The starting design is a nanobody that sits against a helix-turn-helix domain-containing protein from Enterobacterales. Every structure and binding effect described here is a computational prediction, not a measurement.

Target: MSTSYDEKLKAIRKAEGLTQAQLSDLTGIGLSTIKNYETKLKDVGLSVIEKVLSVPKLQKYTLWLMTDQTAPESGQVAPASEFFDTDSKRQKSGA

Starting nanobody: QVQLQESGGGLVQAGGSLRLSCAASGTTSIIIAMGWYRQAPGKEREFVATIFLKDLTVYADSVKGRFTISRDNAKNTVYLQMNSLKPEDTAVYYCAVGQLRRPGVLYWGQGTQVTVSS

This is the structural model for those sequences.
């Protein structure tokens, strides 16, 4: 199984250097919705995906988000692995 | 399970056109991505085009302006209109589909040969 939508969306947010509030402002996704899928309280629905992909600066992740494929020579990329690999560091973060 | 039936490949002279089709069956799940990849002899499979729900499209730079992807949701069918074909477009073209509830999983067709003679 590949990475879930909530993990991919969180990685995109981190790769773009956005807070949850900044992502909310950029995409129109409600802040509570972002908090809920990032804490796994709620699955990512189709409307969330559509709002992310409607933002031009985020469209470079479209192929990867939906299919796990990339095409870097055509501008379709994934976030760097450091943004979705959370080995031992999670217990040091302020929550 | 998703089953894919591709058609429309063939031999064509440079500058010509072909239209590929791929029909998806065997599922009631939402198909959120339908697209095309191609593989030429001795090369890795490369992305060509994908259409998502709401007709959002993504194209490889090498085909922009020449290829048009579209879908017929009633038939769960994706089309690739290929115009102004070049010898470097010669490849086996594979249909690929993704489902909303199976993130990152692509189902692949068997491929259809496109050959562009100079």
């Amino acid at each position: 199984m590949s990475t879930s939508y909530d993990e991919k969306l969180k990685a995109i947010r981190k790769a773009e250097g956005l807070t949850q509030a900044q992502l909310s402002d950029l995409t129109g996704i409600g802040l509570s919705t972002i908090k809920n899928y990032e804490t796994k309280l709620k699955d990512v629905g189709l409307s969330v995906i559509e709002k992310v992909l409607s933002v031009p600066k985020l469209q470079k992740y479209t192929l990867w988000l939906m299919t796990d494929q990339t095409a870097p020579e055509s501008g379709q990329v994934a976030p760097a692995s450091e943004f979705f690999d959370t080995d031992s560091k999670r217990q040091k973060s302020g929550a | 399970q998703v089953q894919l039936q591709e058609s429309g490949g063939g031999l064509v002279q440079a500058g010509g056109s072909l239209r590929l089709s791929c029909a998806a069956s065997g599922t009631t799940s939402i198909i959120i991505a339908m697209g095309w990849y191609r593989q030429a002899p001795g090369k890795e499979r490369e992305f060509v085009a994908t259409i998502f729900l709401k007709d959002l499209t993504v194209y490889a730079d090498s085909v922009k302006g020449r290829f048009t992807i579209s879908r017929d949701n009633a038939k769960n069918t994706v089309y690739l209109q290929m115009n102004s074909l070049k010898p470097e477009d010669t490849a086996v073209y594979y249909c690929a589909v993704g489902q909303l509830r199976r993130p990152g999983v692509l189902y692949w067709g068997q491929g259809t040969q496109v050959t562009v003679s100079s």

Residues are numbered sequentially along each chain, not by an antibody scheme. The binder's CDR2 lies across target helices: Phe52 rests on Thr62, Leu63 and Met66, Leu53 on Leu46, Lys54 on Glu50, and Leu56 on the target's Leu53 and Thr62. Ile32 in CDR1 also meets Met66. CDR3 reaches the target's N-terminus through Leu100 and Pro103, while framework residues contact target Leu63 and the loop beyond it. Each round is compared with the working design, the best so far.

## Round 1: position 104

Q: True or false: G104K changes predicted binding very little.

A: False; it deteriorates. In CDR3, Gly104 only grazes target Ser2, Lys8, Met66, Thr67 and Asp68. Lysine leans on target Tyr5, but binder Leu100 loses its hold on Tyr5 and binder Leu106 leaves target Gln69. The long side chain seems to displace its neighbours.

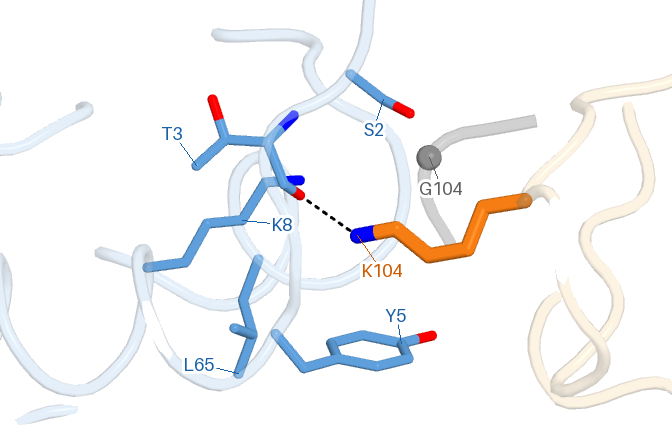
G104K near target Ser2, Tyr5 and Lys8, with the old binder overlaid on the new pose, the old side chain gray, the new orange and target residues blue. Dashes in these pictures mark polar contacts in a single prediction; the text counts only contacts that most of the models share.

## Round 2: position 104

Q: Should the G104R variant be expected to bind worse than the working design?

A: Yes, worse. Arginine contacts target Ser2 and Thr3 and forms a salt bridge with Asp68. That looks attractive, so the contacts do not explain the decline.

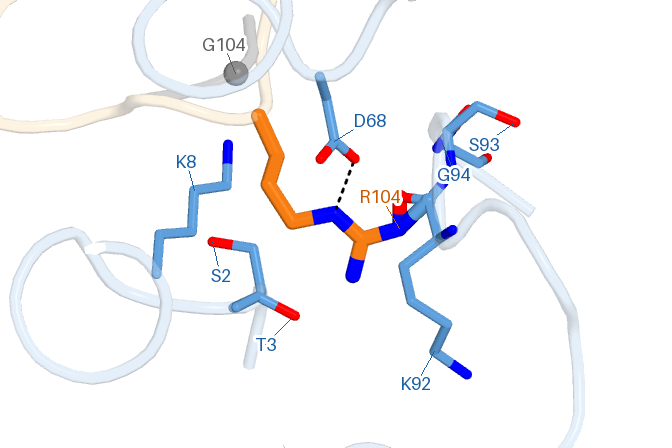
G104R with target Ser2, Thr3 and Asp68.

## Round 3: position 104

Q: Does G104Y make a better predicted binder?

A: No, a worse one. Tyrosine lies against target Tyr5, Met66, Thr67 and Asp68 and hydrogen-bonds with Ser2, Met66 and Thr67, yet binder Leu100 loses its backbone hydrogen bond to Tyr5. Perhaps the loop needs glycine's smallness or flexibility.

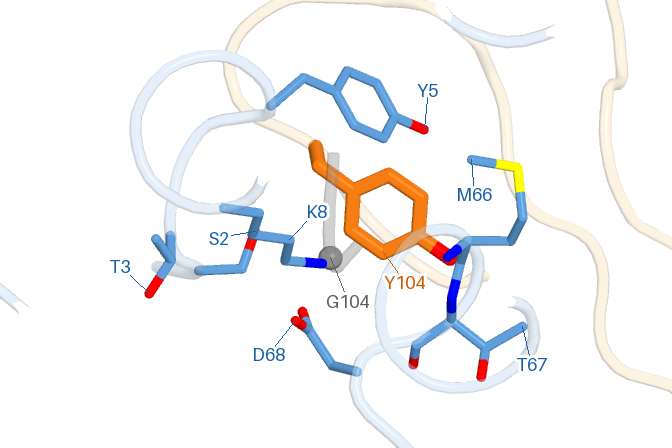
G104Y near target Tyr5, Met66 and Asp68, with the old binder overlaid on the new pose.

## Round 4: positions 100 and 104

Q: Do L100E and G104R together leave predicted binding intact?

A: No, they impair it. Leu100 lies against target Tyr5 and Leu46, whereas glutamate finds no lasting partner, plausibly because a charge suits that greasy patch poorly. Arg104 only brushes the target, and binder Lys54 leaves target Glu50. Since G104R hurts alone, the glutamate's share is unknown.

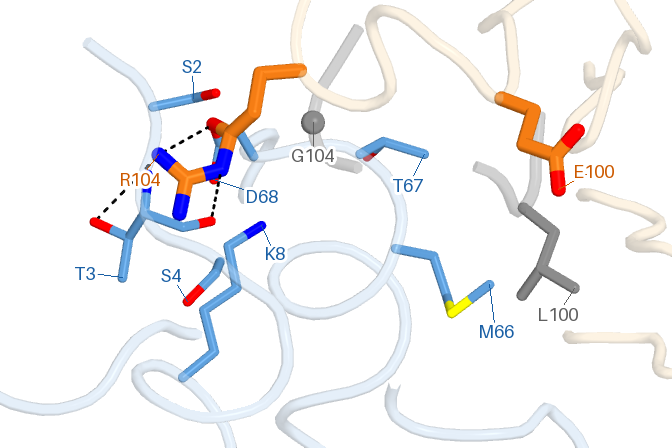
L100E and G104R with target Ser2, Thr3, Ser4 and Asp68.

## Round 5: position 102

Q: True or false: R102K makes little difference to modelled binding.

A: True. Arg102 in CDR3 scarcely reaches target Met1, and lysine makes no steady contact, so there appears to be little to lose. Arginine stays.

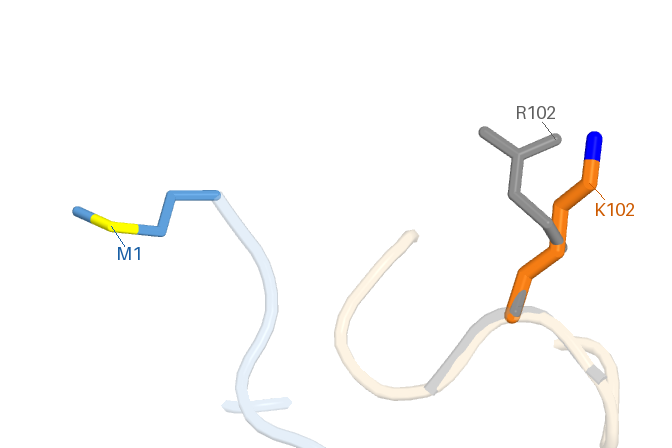
R102K with target Met1.

## Round 6: position 52

Q: Would we expect F52Y to weaken binding?

A: Yes. Tyrosine keeps phenylalanine's contacts with target Thr62 and Met66 but loses Leu63, and binder Lys54 parts from target Glu50. The added hydroxyl may fit poorly on this largely nonpolar surface.

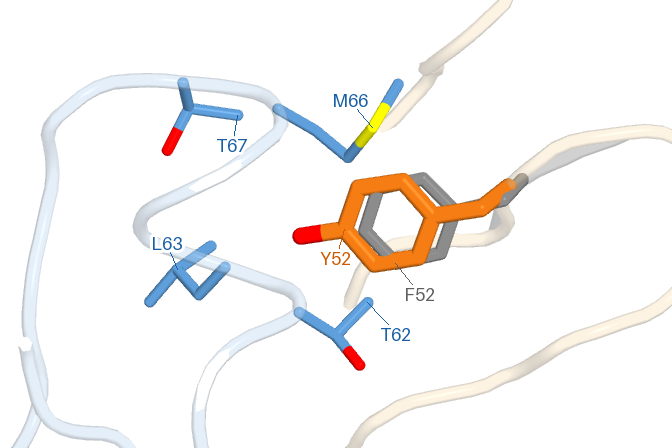
F52Y with target Thr62, Leu63 and Met66.

## Round 7: position 52

Q: Does F52A improve predicted binding?

A: No, it is about the same, and Phe52 stays. Alanine hardly reaches target Thr62 and Met66, but binder Leu53 picks up target Ile49 and Glu50, which may compensate. Losing the ring is apparently easier than enlarging it.

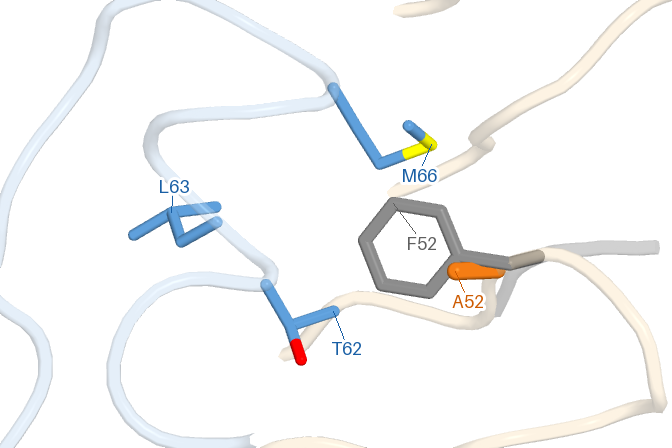
F52A with target Thr62, Leu63 and Met66.

## Round 8: positions 52 and 105

Q: Does modelled binding hold up under F52Y plus V105L?

A: No, it suffers. Tyr52 again misses target Leu63, and target Glu50 trades binder Lys54 for binder Leu53. In CDR3, Val105 skims target Ser2, while leucine has no stable contact. F52Y alone could account for the decline.

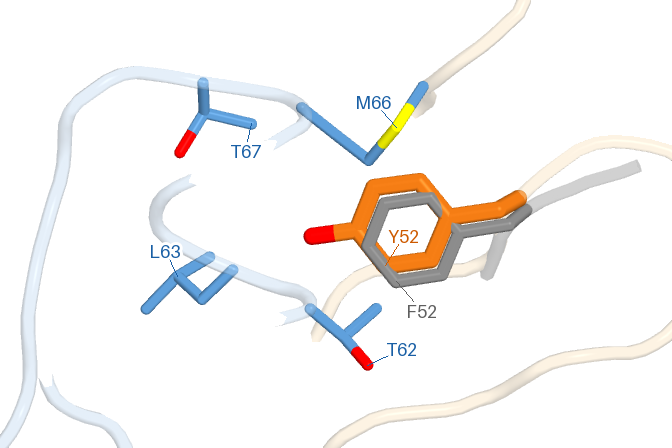
F52Y with target Thr62, Leu63 and Met66.

## Round 9: position 106

Q: True or false: L106G barely alters predicted binding.

A: False; it worsens. Leu106 in CDR3 rests on target Thr67 and Gln69, and glycine gives up both. Binder Leu100 also lets go of target Tyr5, suggesting that Leu106 braces the loop.

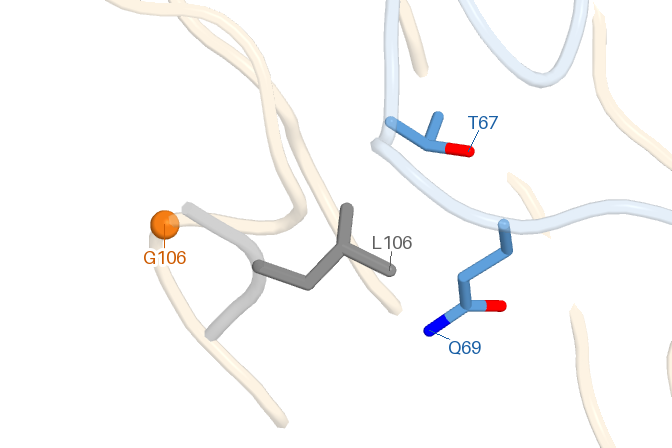
L106G with target Thr67 and Gln69.

## Round 10: position 32

Q: Is the I32V variant expected to bind worse than the working design?

A: No, it should bind better, and it becomes the working design. Valine, a carbon smaller, sits on target Met66 just as isoleucine does. The fit may be easier, but the contacts show no reason for the gain.

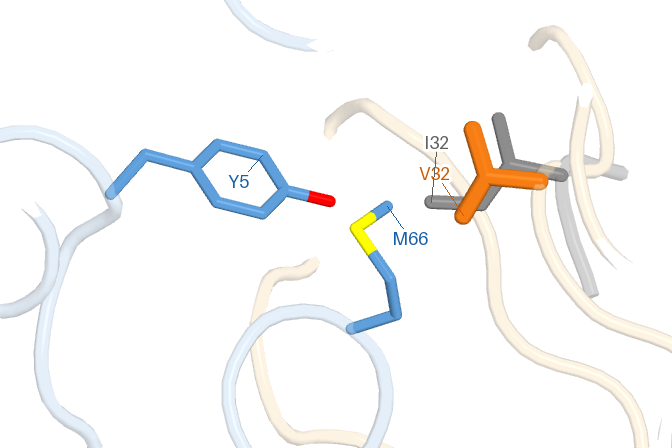
I32V with target Tyr5 and Met66.

## Round 11: position 58

Q: Does V58I make a better binder in the prediction?

A: Yes, and it is carried forward alongside Val32. Val58 in CDR2 touches target Gln76; isoleucine keeps that contact and reaches Gln59 too. Its extra carbon probably helps bridge the glutamines, whose stems offer nonpolar surface.

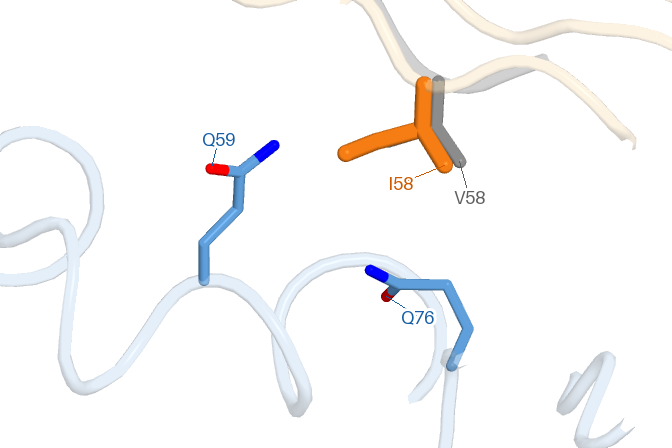
V58I with target Gln59 and Gln76.

## Round 12: position 56

Q: Does L56I leave predicted binding intact?

A: Yes, essentially untouched. Isoleucine holds on to the target's Leu53 but drops Thr62, while the binder's own Leu53 gains target Glu50. The changes may cancel, and Leu56 remains.

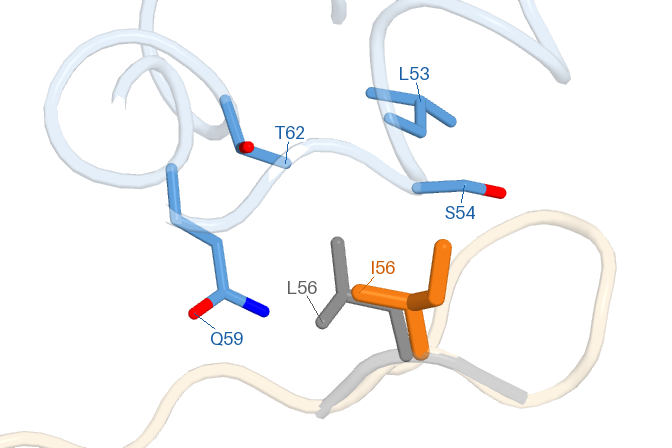
L56I with target Leu53 and Thr62.

## Round 13: position 104

Q: True or false: with Val32 and Ile58 in place, G104R changes predicted binding very little.

A: False; it deteriorates again. Arginine presses on target Ser2 and Asp68, which glycine only grazes, this time without a salt bridge. Added contact here still brings no benefit.

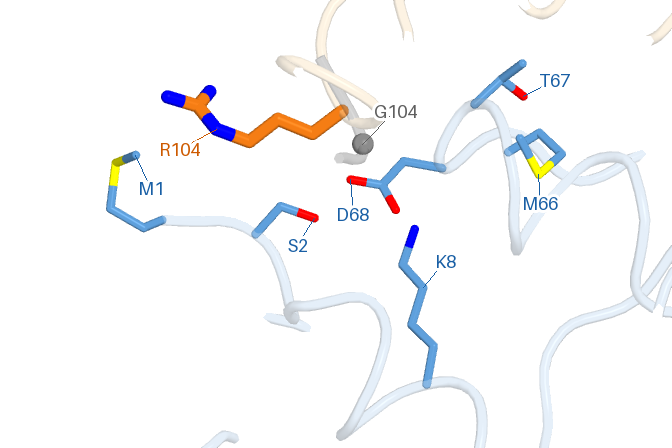
G104R with target Ser2 and Asp68.

## Round 14: positions 52 and 103

Q: Should F52Y with P103I bind worse, by prediction, than the working design?

A: Yes, far worse. Pro103 normally rests on target Tyr5 and makes a backbone hydrogen bond to Ser2, while Phe52 covers the Met66 patch. The variant has no reliable pose, so we cannot read new contacts or divide the blame.

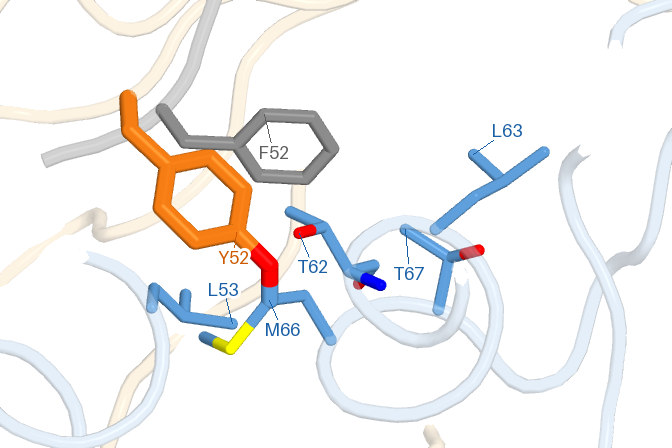
F52Y with target Thr62, Leu63 and Met66.

## Round 15: positions 54 and 104

Q: Do K54E and G104H make a better predicted binder?

A: No, a much worse one. Lys54 lies against target Glu50; glutamate loses that contact, possibly through repulsion between like charges. His104 reaches target Thr3, Lys8 and Asp68, hydrogen-bonding to Thr3 and Lys8, but binder Leu53 leaves the target's Leu53. Either substitution could be responsible.

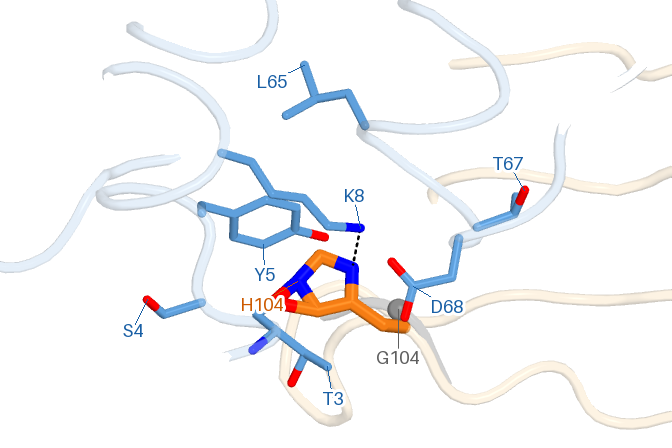
G104H with target Thr3, Lys8 and Asp68.

## Round 16: positions 58 and 103

Q: Do I58S and P103M preserve modelled binding?

A: No, they impair it severely. Serine removes the nonpolar bulk spanning target Gln59 and Gln76, and methionine replaces the rigid proline beside target Tyr5. No trustworthy pose emerges, so the cause stays uncertain.

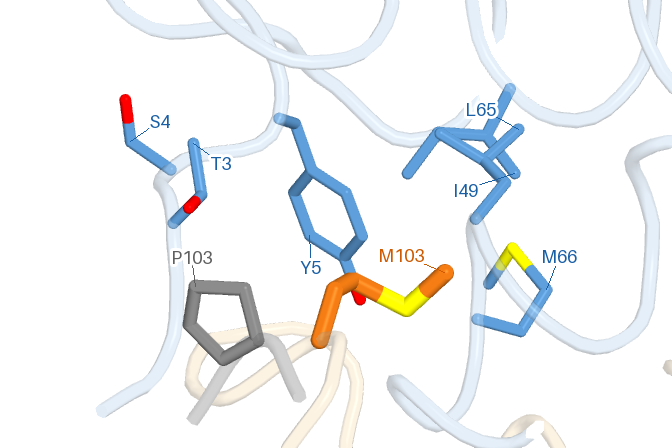
P103M near target Ser4, Tyr5 and Met66, with the variant overlaid on the earlier design's pose.

## Round 17: positions 100 and 103

Q: True or false: L100F with P103V has little effect on predicted binding.

A: False; it improves, and both join the working design. Phe100 keeps leucine's contacts with target Tyr5 and Leu46 and adds Gly45. Val103 keeps proline's contact with Tyr5 and adds Ser4. The backbone hydrogen bonds survive, while binder Ile30 gains target Leu46 and binder Leu53 gains Glu50. Fuller nonpolar packing is a likely reason, though neither substitution can be credited alone.

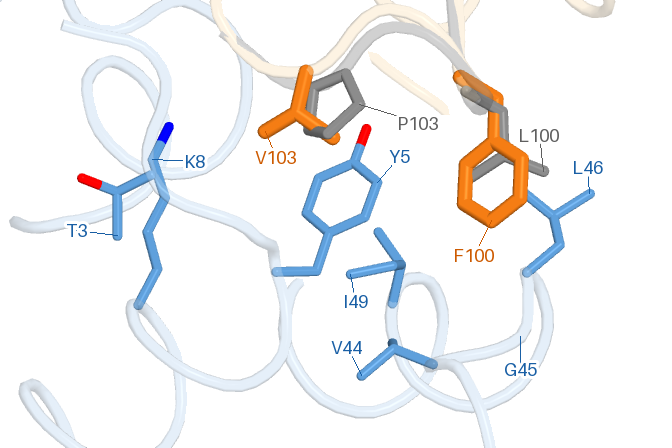
L100F and P103V with target Tyr5, Gly45 and Leu46.

## Round 18: position 106

Q: Is L106F expected to weaken binding?

A: Yes, greatly. Phenylalanine meets target Thr67 and Gln69 as leucine does, but binder Leu53 loses target Glu50 and Leu53, and binder Val103 loses target Ser4. The ring may shift the whole binder. With glycine also worse, this site seems to want an intermediate size.

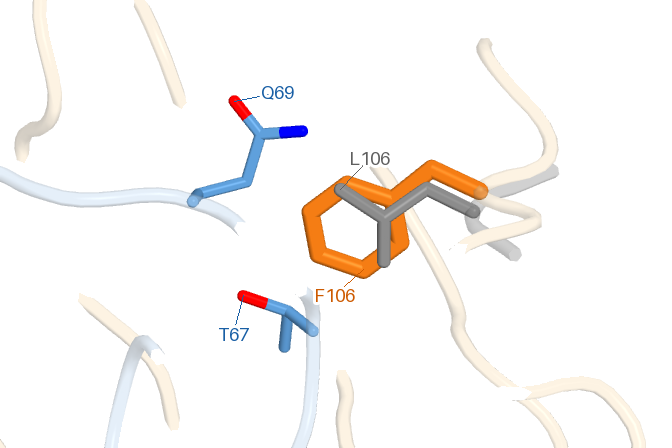
L106F with target Thr67 and Gln69.

## Round 19: position 100

Q: Does F100V give better predicted binding?

A: No, worse. Valine only skims target Tyr5 and Leu46, losing Gly45 and the backbone hydrogen bond, and binder Ile30 leaves Leu46 as well. It is probably too short for this patch, so Phe100 stays.

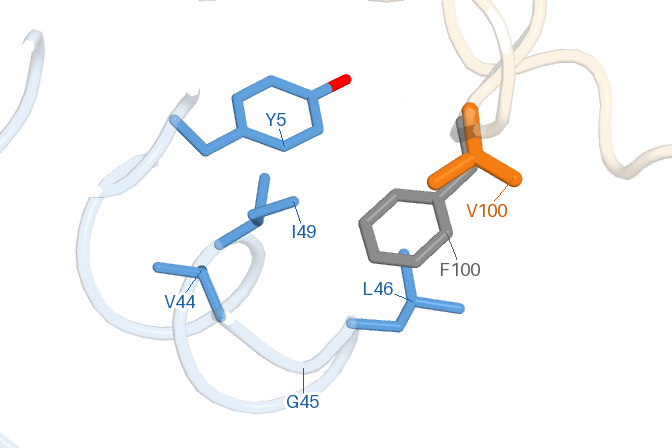
F100V with target Tyr5, Gly45 and Leu46.

## The design and its target

The best design carries I32V, V58I, L100F and P103V. It is predicted to bind far better than the start, with a confidently modelled interface.

Final nanobody: QVQLQESGGGLVQAGGSLRLSCAASGTTSIIVAMGWYRQAPGKEREFVATIFLKDLTIYADSVKGRFTISRDNAKNTVYLQMNSLKPEDTAVYYCAVGQFRRVGVLYWGQGTQVTVSS

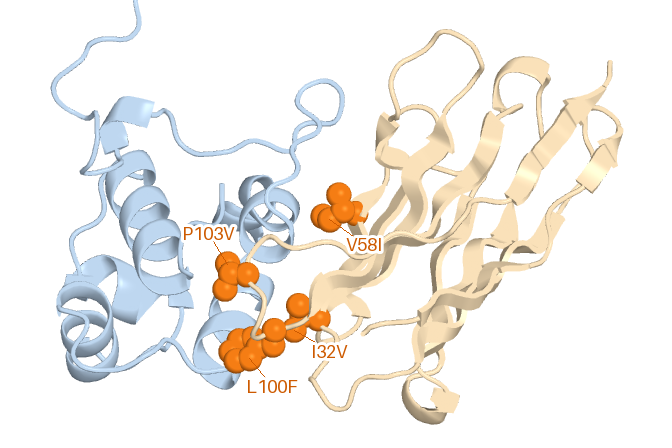
The final complex, with the target pale blue, the binder pale orange and side chains that differ from the start as orange spheres.

The predictions favor nonpolar side chains sized to each site. Around target Tyr5 and Leu46, they favor binder Phe100 paired with Val103, with backbone hydrogen bonds to Tyr5 and Ser2 and support from Ile30 and Leu53. They prefer valine at binder position 32 against target Met66, isoleucine at 58 across Gln59 and Gln76, and leucine at 106 on Thr67 and Gln69. Position 52 tolerates phenylalanine or alanine, and 56 leucine or isoleucine. Framework Tyr37, Phe47 and Asp61 also contact the target but are untested.

The predictions disfavor tyrosine at 52, valine at 100, and glycine or phenylalanine at 106. Acids at 54 or 100 and isoleucine or methionine at 103 are suspect, though seen only in combinations. Position 104 is best left as glycine: every replacement tried comes with weaker predicted binding, even when it adds hydrogen bonds or a salt bridge.